Single-residue variants of a nanobody against a bacterial nucleotidyltransferase domain

The target was a bacterial polymerase beta nucleotidyltransferase domain-containing protein.

Target sequence: MLKYGLPPDQIEKIQAIFAKYPQVKRVLLYGSRAKGDYRNGSDIDLTLLGESLDLAVQFDLENELDDLLLPYKIDLSIFQHIDNPSLLAHIQRVGLPFFVRSENVVQV

Starting nanobody, numbered sequentially along the chain: EVQLVESGGGLVQPGRSLTLSCAASGFTSKIDLVGWYRQAPGKQRELVAAIISGNLVYADSVKGRFTISRDNAKNSIYLQMNSLRPEDTALYYCAAWDVLTTESYWGQGTQVTVSS

The two are predicted to dock like this:
């Protein structure tokens, strides 16, 4: 079964990479895959939310995502750094949760 | 229930100023974007100004003239509009967006008309 036009195992692999970085609290999907008008080779447009996100973390994430060797371009951005009002309005209109970090309930 | 109520719109001459206010209530979750949109007759709604985790974003058409601000103690968002032009004529909406639930909240809008 496909979600956003992607096989579930590919989604899980991407989510597993995000789970490795505590700075990443949420990830939103936008663009054609969120709207549902994607094509087979469409980009996976993702934006990151969290604390202490910077270009170094983004670079590390991009490298790990590239190592998955998926047949898609994954476009990453940091939501809090977006200064393009048209892009913000688009993400607000169509954005879907792709990854949400559970609160850490292990306290010892 | 989330409510957003705009005020401060009106008819003003070009070059004058207005301050729009948005009273917000009923929020029980983290809101990731608050801002002002506008829609002129026959045009699509556009984002004018936003606050994203404390960062300010403006449309190019209003940079240097409009200022968005927030008073957390009063749960209010403001848009100071200076040097108003006829092309700023629009229905202005206050908006809030909860990224986790993907819920958007909108006010009813306040009309701003800039005319001689």
């Amino acid at each position: 079964m496909l979600k956003y036009g992607l096989p579930p195992d590919q989604i899980e692999k991407i989510q597993a990479i995000f789970a490795k970085y505590p700075q990443v609290k949420r990830v939103l999907l936008y663009g054609s895959r969120a709207k549902g008008d994607y094509r087979n080779g469409s980009d996976i447009d993702l934006t990151l939310l969290g604390e202490s996100l910077d270009l170094a973390v983004q670079f590390d994430l991009e490298n790990e995502l590239d190592d998955l060797l998926l047949p898609y371009k994954i476009d990453l951005s940091i939501f809090q750094h977006i200064d393009n009002p048209s892009l913000l309005a688009h993400i607000q209109r169509v954005g879907l949760p792709f990854f949400v970090r559970s609160e850490n309930v292990v306290q010892v | 229930e989330v409510q957003l109520v705009e005020s401060g719109g009106g008819l003003v001459q070009p070059g004058r100023s207005l301050t729009l206010s948005c009273a917000a209530s009923g929020f029980t979750s983290k809101i990731d974007l608050v801002g002002w949109y506008r829609q002129a007759p026959g045009k699509q709604r556009e984002l004018v100004a936003a606050i994203i985790s404390g960062n300010l974003v403006y449309a190019d058409s209003v940079k240097g003239r409009f200022t968005i601000s927030r008073d957390n103690a009063k749960n209010s968002i403001y848009l100071q509009m200076n040097s108003l032009r006829p092309e700023d004529t629009a229905l202005y909406y206050c908006a809030a967006w909860d990224v986790l639930t993907t819920e958007s909240y909108w006010g009813q809008g306040t009309q701003v008309t800039v005319s001689s």

All structures and outcomes reported here were predicted by computation, and none was measured in an assay.

Step 1. Tyr58Leu, in CDR2, left predicted binding essentially unchanged. Both side chains only grazed target Pro85, suggesting that the position contributed little to the interface. The starting design remained the parent sequence.

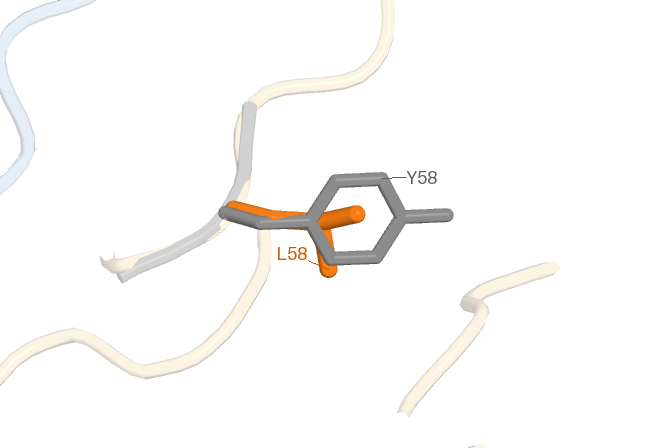
The Tyr58Leu swap, with the old side chain in gray and the new one in orange; target residues, otherwise blue, are too distant to appear. Dashes in these pictures mark polar contacts in a single prediction; the text follows the consensus of the predictions, so the two can differ.

Step 2. Val99Thr, in CDR3, made predicted binding much stronger. Valine had rested against target strand residues Leu28 and Leu49. Threonine kept both and added target Phe79, while binder Leu33 gained a contact with target Leu88. Threonine has nearly the shape of valine, so it probably preserved a close fit while its hydroxyl suited partly polar surroundings. The swap entered the parent sequence.

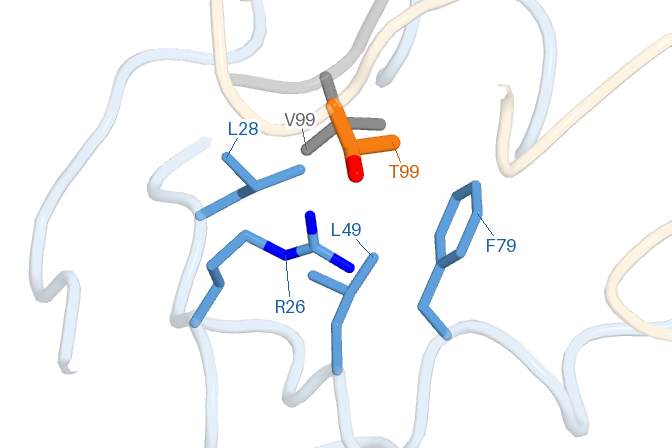
Val99Thr beside target Arg26, Leu28, Leu49 and Phe79.

Step 3. Trp97Phe, also in CDR3, was predicted to boost binding. Tryptophan had contacted target Leu28, Phe79, Ile91 and Gln92, and phenylalanine retained all but Phe79. Binder Thr102 now lay against target Gly95 and binder Ser104 against target Gln92, although binder Leu33 lost target Leu88. The smaller ring may have let the rest of the loop settle closer. This swap was also carried forward.

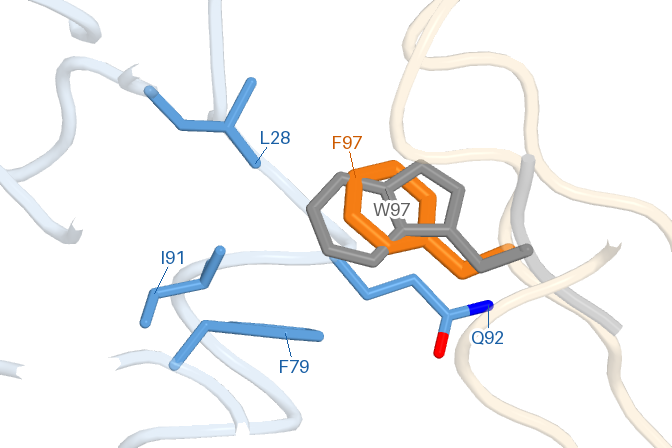
Trp97Phe among target Leu28, Phe79, Ile91 and Gln92.

Step 4. With Ser53Thr, in CDR2, predicted affinity was about the same, and serine was kept. Serine had packed against target Gln80, which threonine only brushed. Elsewhere, binder Leu33 regained target Leu88, while binder Lys30 came near target Arg26, another positive charge. These small changes may have offset one another.

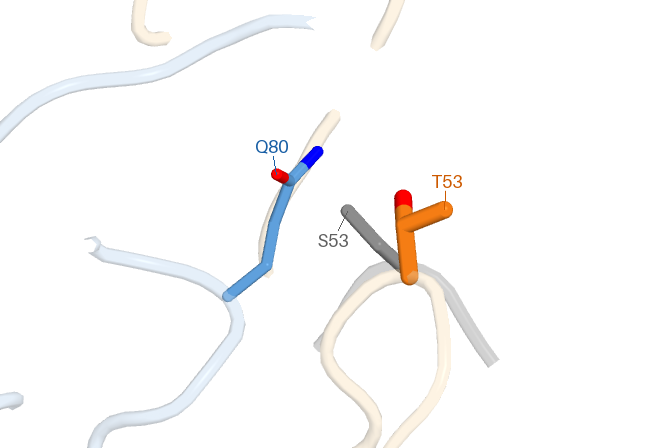
Ser53Thr next to target Gln80.

Step 5. Phe97Tyr had no appreciable effect on predicted binding. Tyrosine stayed against target Ile91 and Gln92 and formed a hydrogen bond to the Ile91 backbone, but gave up target Leu28. The polar gain perhaps balanced the hydrophobic loss. The parent sequence retained phenylalanine.

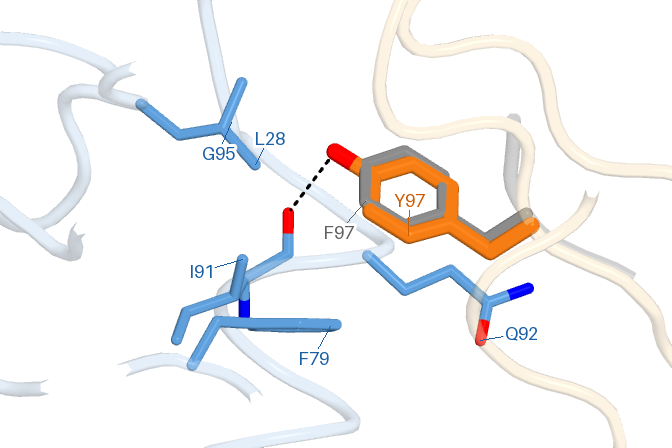
Phe97Tyr with target Leu28, Phe79, Ile91, Gln92 and Gly95.

Step 6. Ser104Glu, in CDR3, gave much lower predicted affinity and was dropped. Serine had hydrogen-bonded to both the backbone and the side chain of target Gln92. Glutamate kept the side-chain bond and the packing but lost the backbone bond. A long, charged residue apparently could not replace a small hydroxyl so close to the target helix.

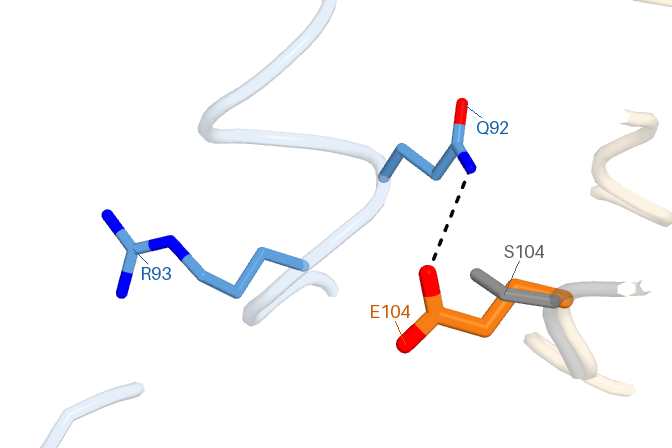
Ser104Glu beside target Gln92 and Arg93.

Step 7. Tyr58Val left predicted binding level with that of the parent sequence and was not adopted. Valine, like tyrosine, made only marginal contact with target Pro85, so side-chain size seemed to matter little at this CDR2 position.

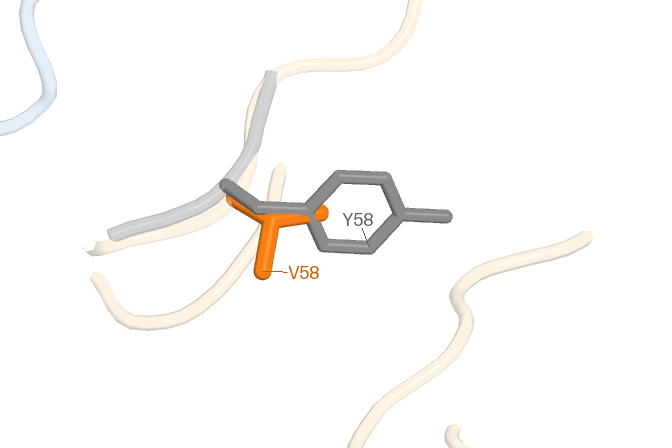
Tyr58Val, with no target residue near enough to be drawn.

Step 8. Leu33His, in CDR1, was predicted to diminish binding. Both residues lay against target Phe79, which binder Phe97 now also reached. However, binder Asp32 lost its salt bridge to target Arg26, and binder Ile52 lost target Gln80. A rigid, polar ring may have disturbed the neighboring residues. Leucine was retained.

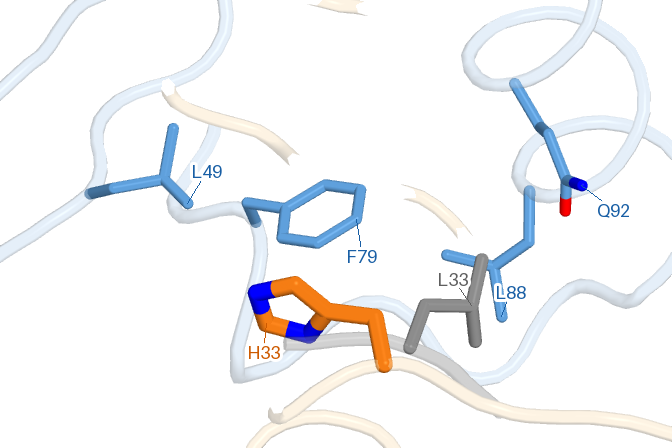
Leu33His among target Leu49, Phe79, Leu88 and Gln92.

Step 9. After Ser104Asp, predicted binding was far weaker. Aspartate still touched target Gln92 but made neither of serine's hydrogen bonds, and a regained contact between binder Leu33 and target Leu88 did not compensate. Together with step 6, this suggested that length alone was not the problem: a carboxylate cannot donate a hydrogen bond as a hydroxyl does, and it is costly to bury. Serine stayed.

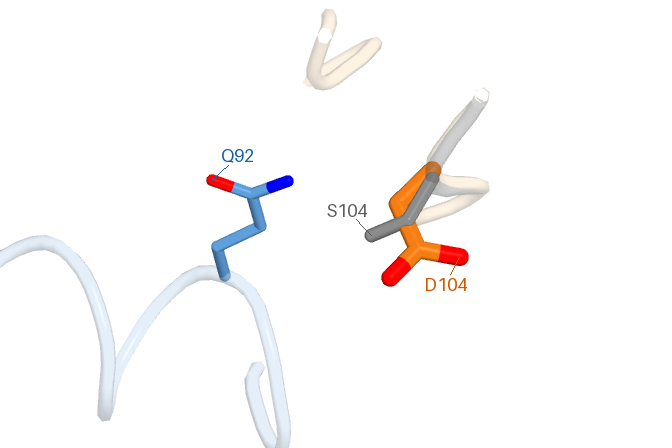
Ser104Asp next to target Gln92.

Step 10. Ala59Ser, in CDR2, made little difference to predicted affinity. Both residues sat at the fringe of target Pro85, where the added hydroxyl found no bonding partner on the target. The parent sequence was unchanged.

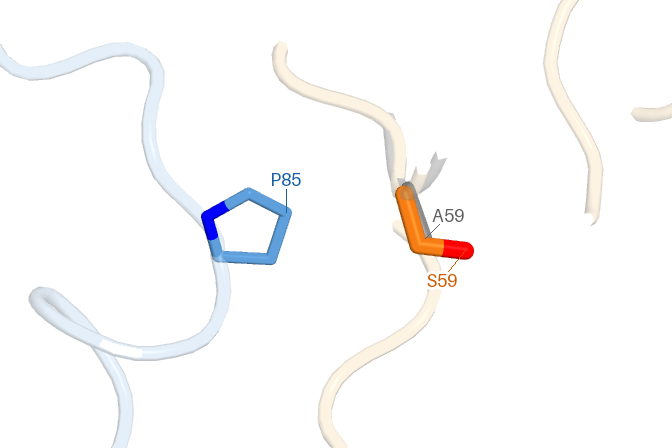
Ala59Ser near target Pro85.

Step 11. Ser53Ile was neutral for predicted binding and was not kept. As with threonine, contact with target Gln80 became marginal, binder Leu33 reached target Leu88, and binder Lys30 approached the like charge of target Arg26. Extra hydrophobic bulk here appeared to offer nothing.

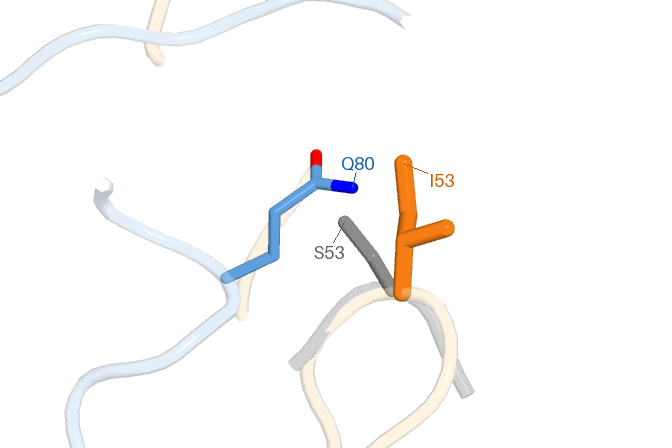
Ser53Ile beside target Gln80.

Step 12. Ile52Tyr, in CDR2, was predicted to diminish binding sharply. Isoleucine had spanned target Phe79, Gln80 and Leu88, whereas tyrosine contacted only the first two. Binder Ser104 also stopped packing against target Gln92. The long aromatic side chain probably fitted poorly where a compact aliphatic one had bridged two helical segments. The swap was discarded.

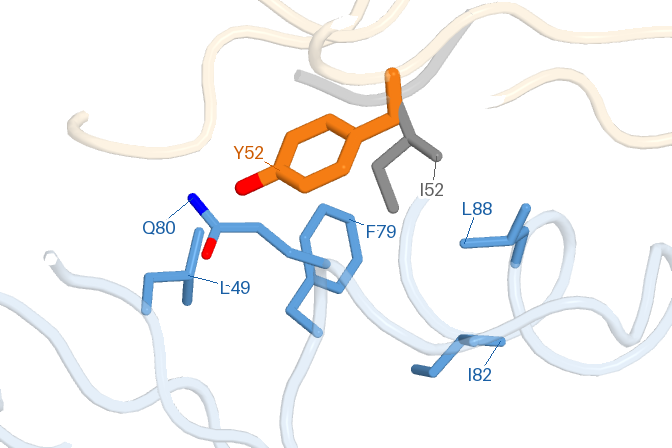
Ile52Tyr with target Leu49, Phe79, Gln80, Ile82 and Leu88.

Step 13. Thr99Phe lowered predicted affinity. In the parent sequence, threonine hydrogen-bonded to target Arg26 and contacted target Leu28, Leu49 and Phe79. Phenylalanine touched all four, plus target Val27 and Thr47, but could not form that bond. Despite some added packing elsewhere, binder Asp32 lost its salt bridge to target Arg26, and binder Ile52 and Phe97 lost target Gln80 and Ile91, respectively. Broader contact seemingly did not repay the polar losses, and threonine was retained.

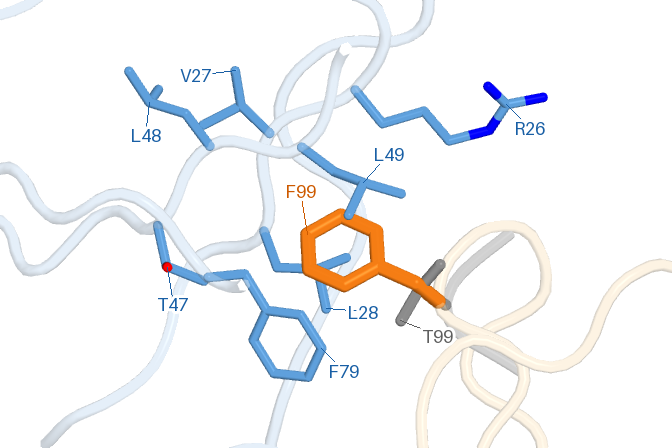
Thr99Phe amid target Arg26, Val27, Leu28, Thr47, Leu48, Leu49 and Phe79.

Step 14. With Lys30Ser, in CDR1, predicted affinity was higher. Lysine had made no persistent target contact, and serine only skimmed target Arg26, so direct contacts explained little. Binder Leu33 regained target Leu88, but that had also occurred in variants that did not improve. Because lysine had approached Arg26 in steps 4 and 11, relief of charge repulsion was a plausible cause. The swap joined the parent sequence.

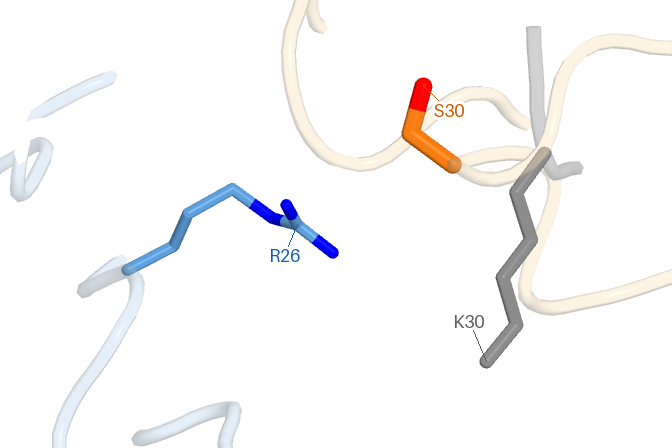
Lys30Ser near target Arg26.

Step 15. Thr99Trp made predicted binding much weaker and was rejected. Of threonine's target partners, tryptophan kept only Leu49, exchanging Leu28, Phe79 and the hydrogen bond to Arg26 for Lys25, Gly50 and Glu51. Binder Asp32 lost its salt bridge and its contact with target Leu49, and binder Ser53 lost a hydrogen bond to target Gln80. New contacts from binder Leu100 and Thr102 did not make up for this. The indole was probably too large for the site that threonine occupied.

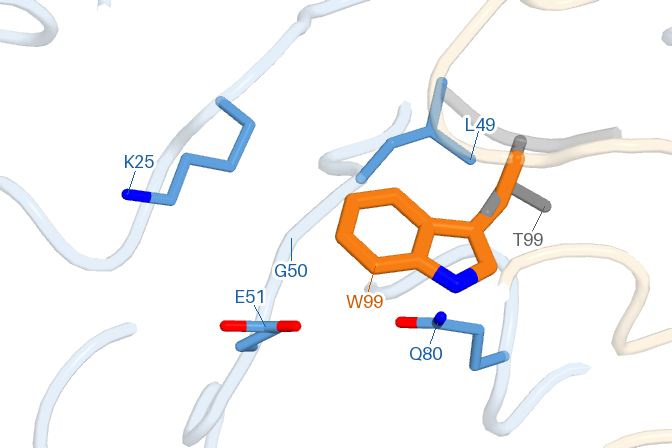
Thr99Trp, with the old binder laid onto the new pose, beside target Lys25, Leu49, Gly50, Glu51 and Gln80.

Step 16. Leu100Glu, in CDR3, left predicted affinity about where it was. Leucine had contacted target Arg26 and Val100. Glutamate kept only Arg26, without forming a salt bridge, and binder Ser53 lost its hydrogen bond to target Gln80. General attraction between opposite charges may have offset these losses. Leucine remained in the parent sequence.

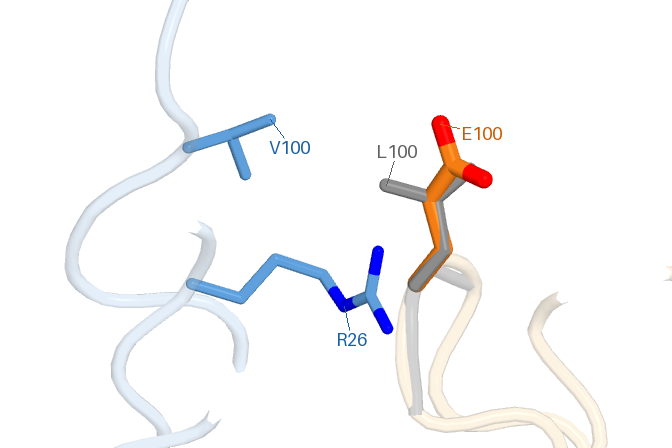
Leu100Glu with target Arg26 and Val100.

Step 17. Asn55Tyr, in CDR2, resulted in weaker predicted binding. Asparagine had hydrogen-bonded to the backbone of target Gln80, a residue that tyrosine scarcely reached. The short amide presumably placed its donor where the longer phenol could not, and asparagine was kept.

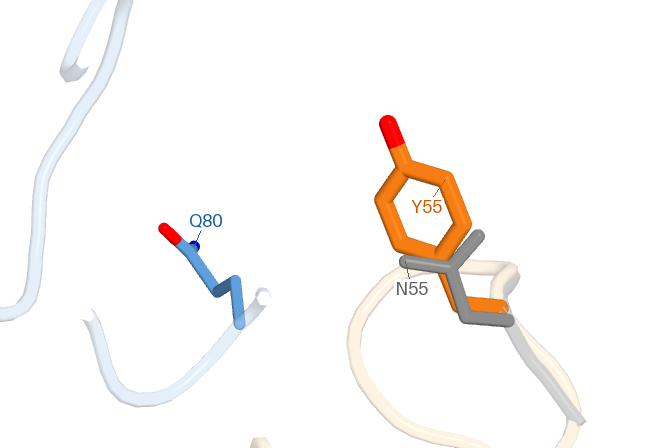
Asn55Tyr next to target Gln80.

Step 18. Tyr58Leu, repeated on the current parent sequence, again produced no clear change in predicted binding. Contact with target Pro85 stayed marginal, and binder Ser53 lost its hydrogen bond to target Gln80 at no evident cost. The swap was not carried forward.

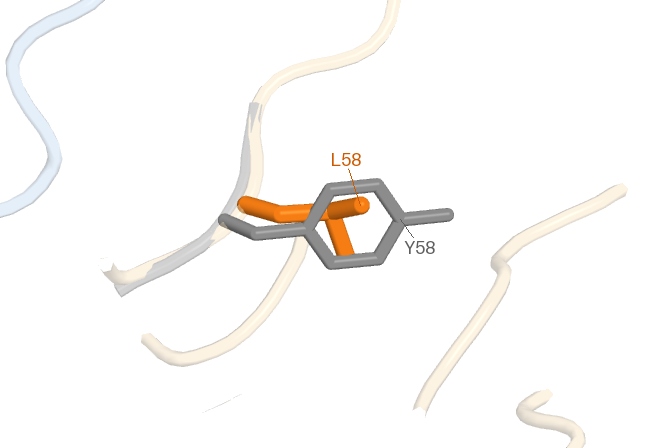
Tyr58Leu, with no target residue within drawing distance.

Step 19. Leu33Tyr was predicted to diminish binding. Tyrosine preserved leucine's contacts with target Phe79 and Leu88 and added target Gln92. However, binder Asp32 came away from target Leu49, and binder Ser53 lost both its packing and its hydrogen bond with target Gln80. As with histidine, a ring here appeared to unsettle nearby contacts. Leucine stayed.

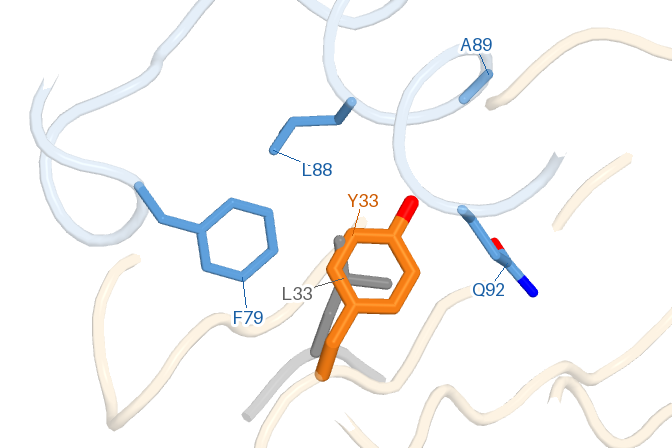
Leu33Tyr among target Phe79, Leu88, Ala89 and Gln92.

The best design overall was Lys30Ser/Trp97Phe/Val99Thr. Its predicted binding was much stronger than that of the starting nanobody, and its interface was modelled with confidence.

Final sequence: EVQLVESGGGLVQPGRSLTLSCAASGFTSSIDLVGWYRQAPGKQRELVAAIISGNLVYADSVKGRFTISRDNAKNSIYLQMNSLRPEDTALYYCAAFDTLTTESYWGQGTQVTVSS

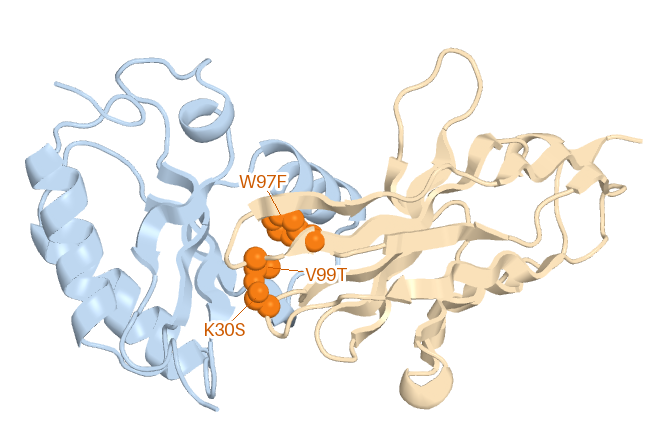
The whole final complex, with the target in pale blue, the binder in pale orange and the side chains of Lys30Ser/Trp97Phe/Val99Thr as orange spheres.

Overall, the predictions favored moderately sized hydrophobic side chains over the target patch formed by Leu28, Leu49, Phe79, Leu88 and Ile91. On the binder, this meant aliphatic residues at 33 and 52 and a single aromatic ring at 97. Binder Leu47 and Val57 also covered target Pro85 and Leu88, and binder Tyr37 hydrogen-bonded to target Gln92, although these three were not varied.

Around that patch, the predictions favored short polar binder residues: Thr99, alongside Asp32, at target Arg26; Ser104 at target Gln92; and Asn55 at the backbone of target Gln80. Serine was preferred to lysine at binder position 30, while positions 53, 58, 59 and 100 tolerated the swaps tried. The predictions disfavored acidic residues at 104 and rings at 33, 52, 55 and 99, even where the larger side chain touched more of the target.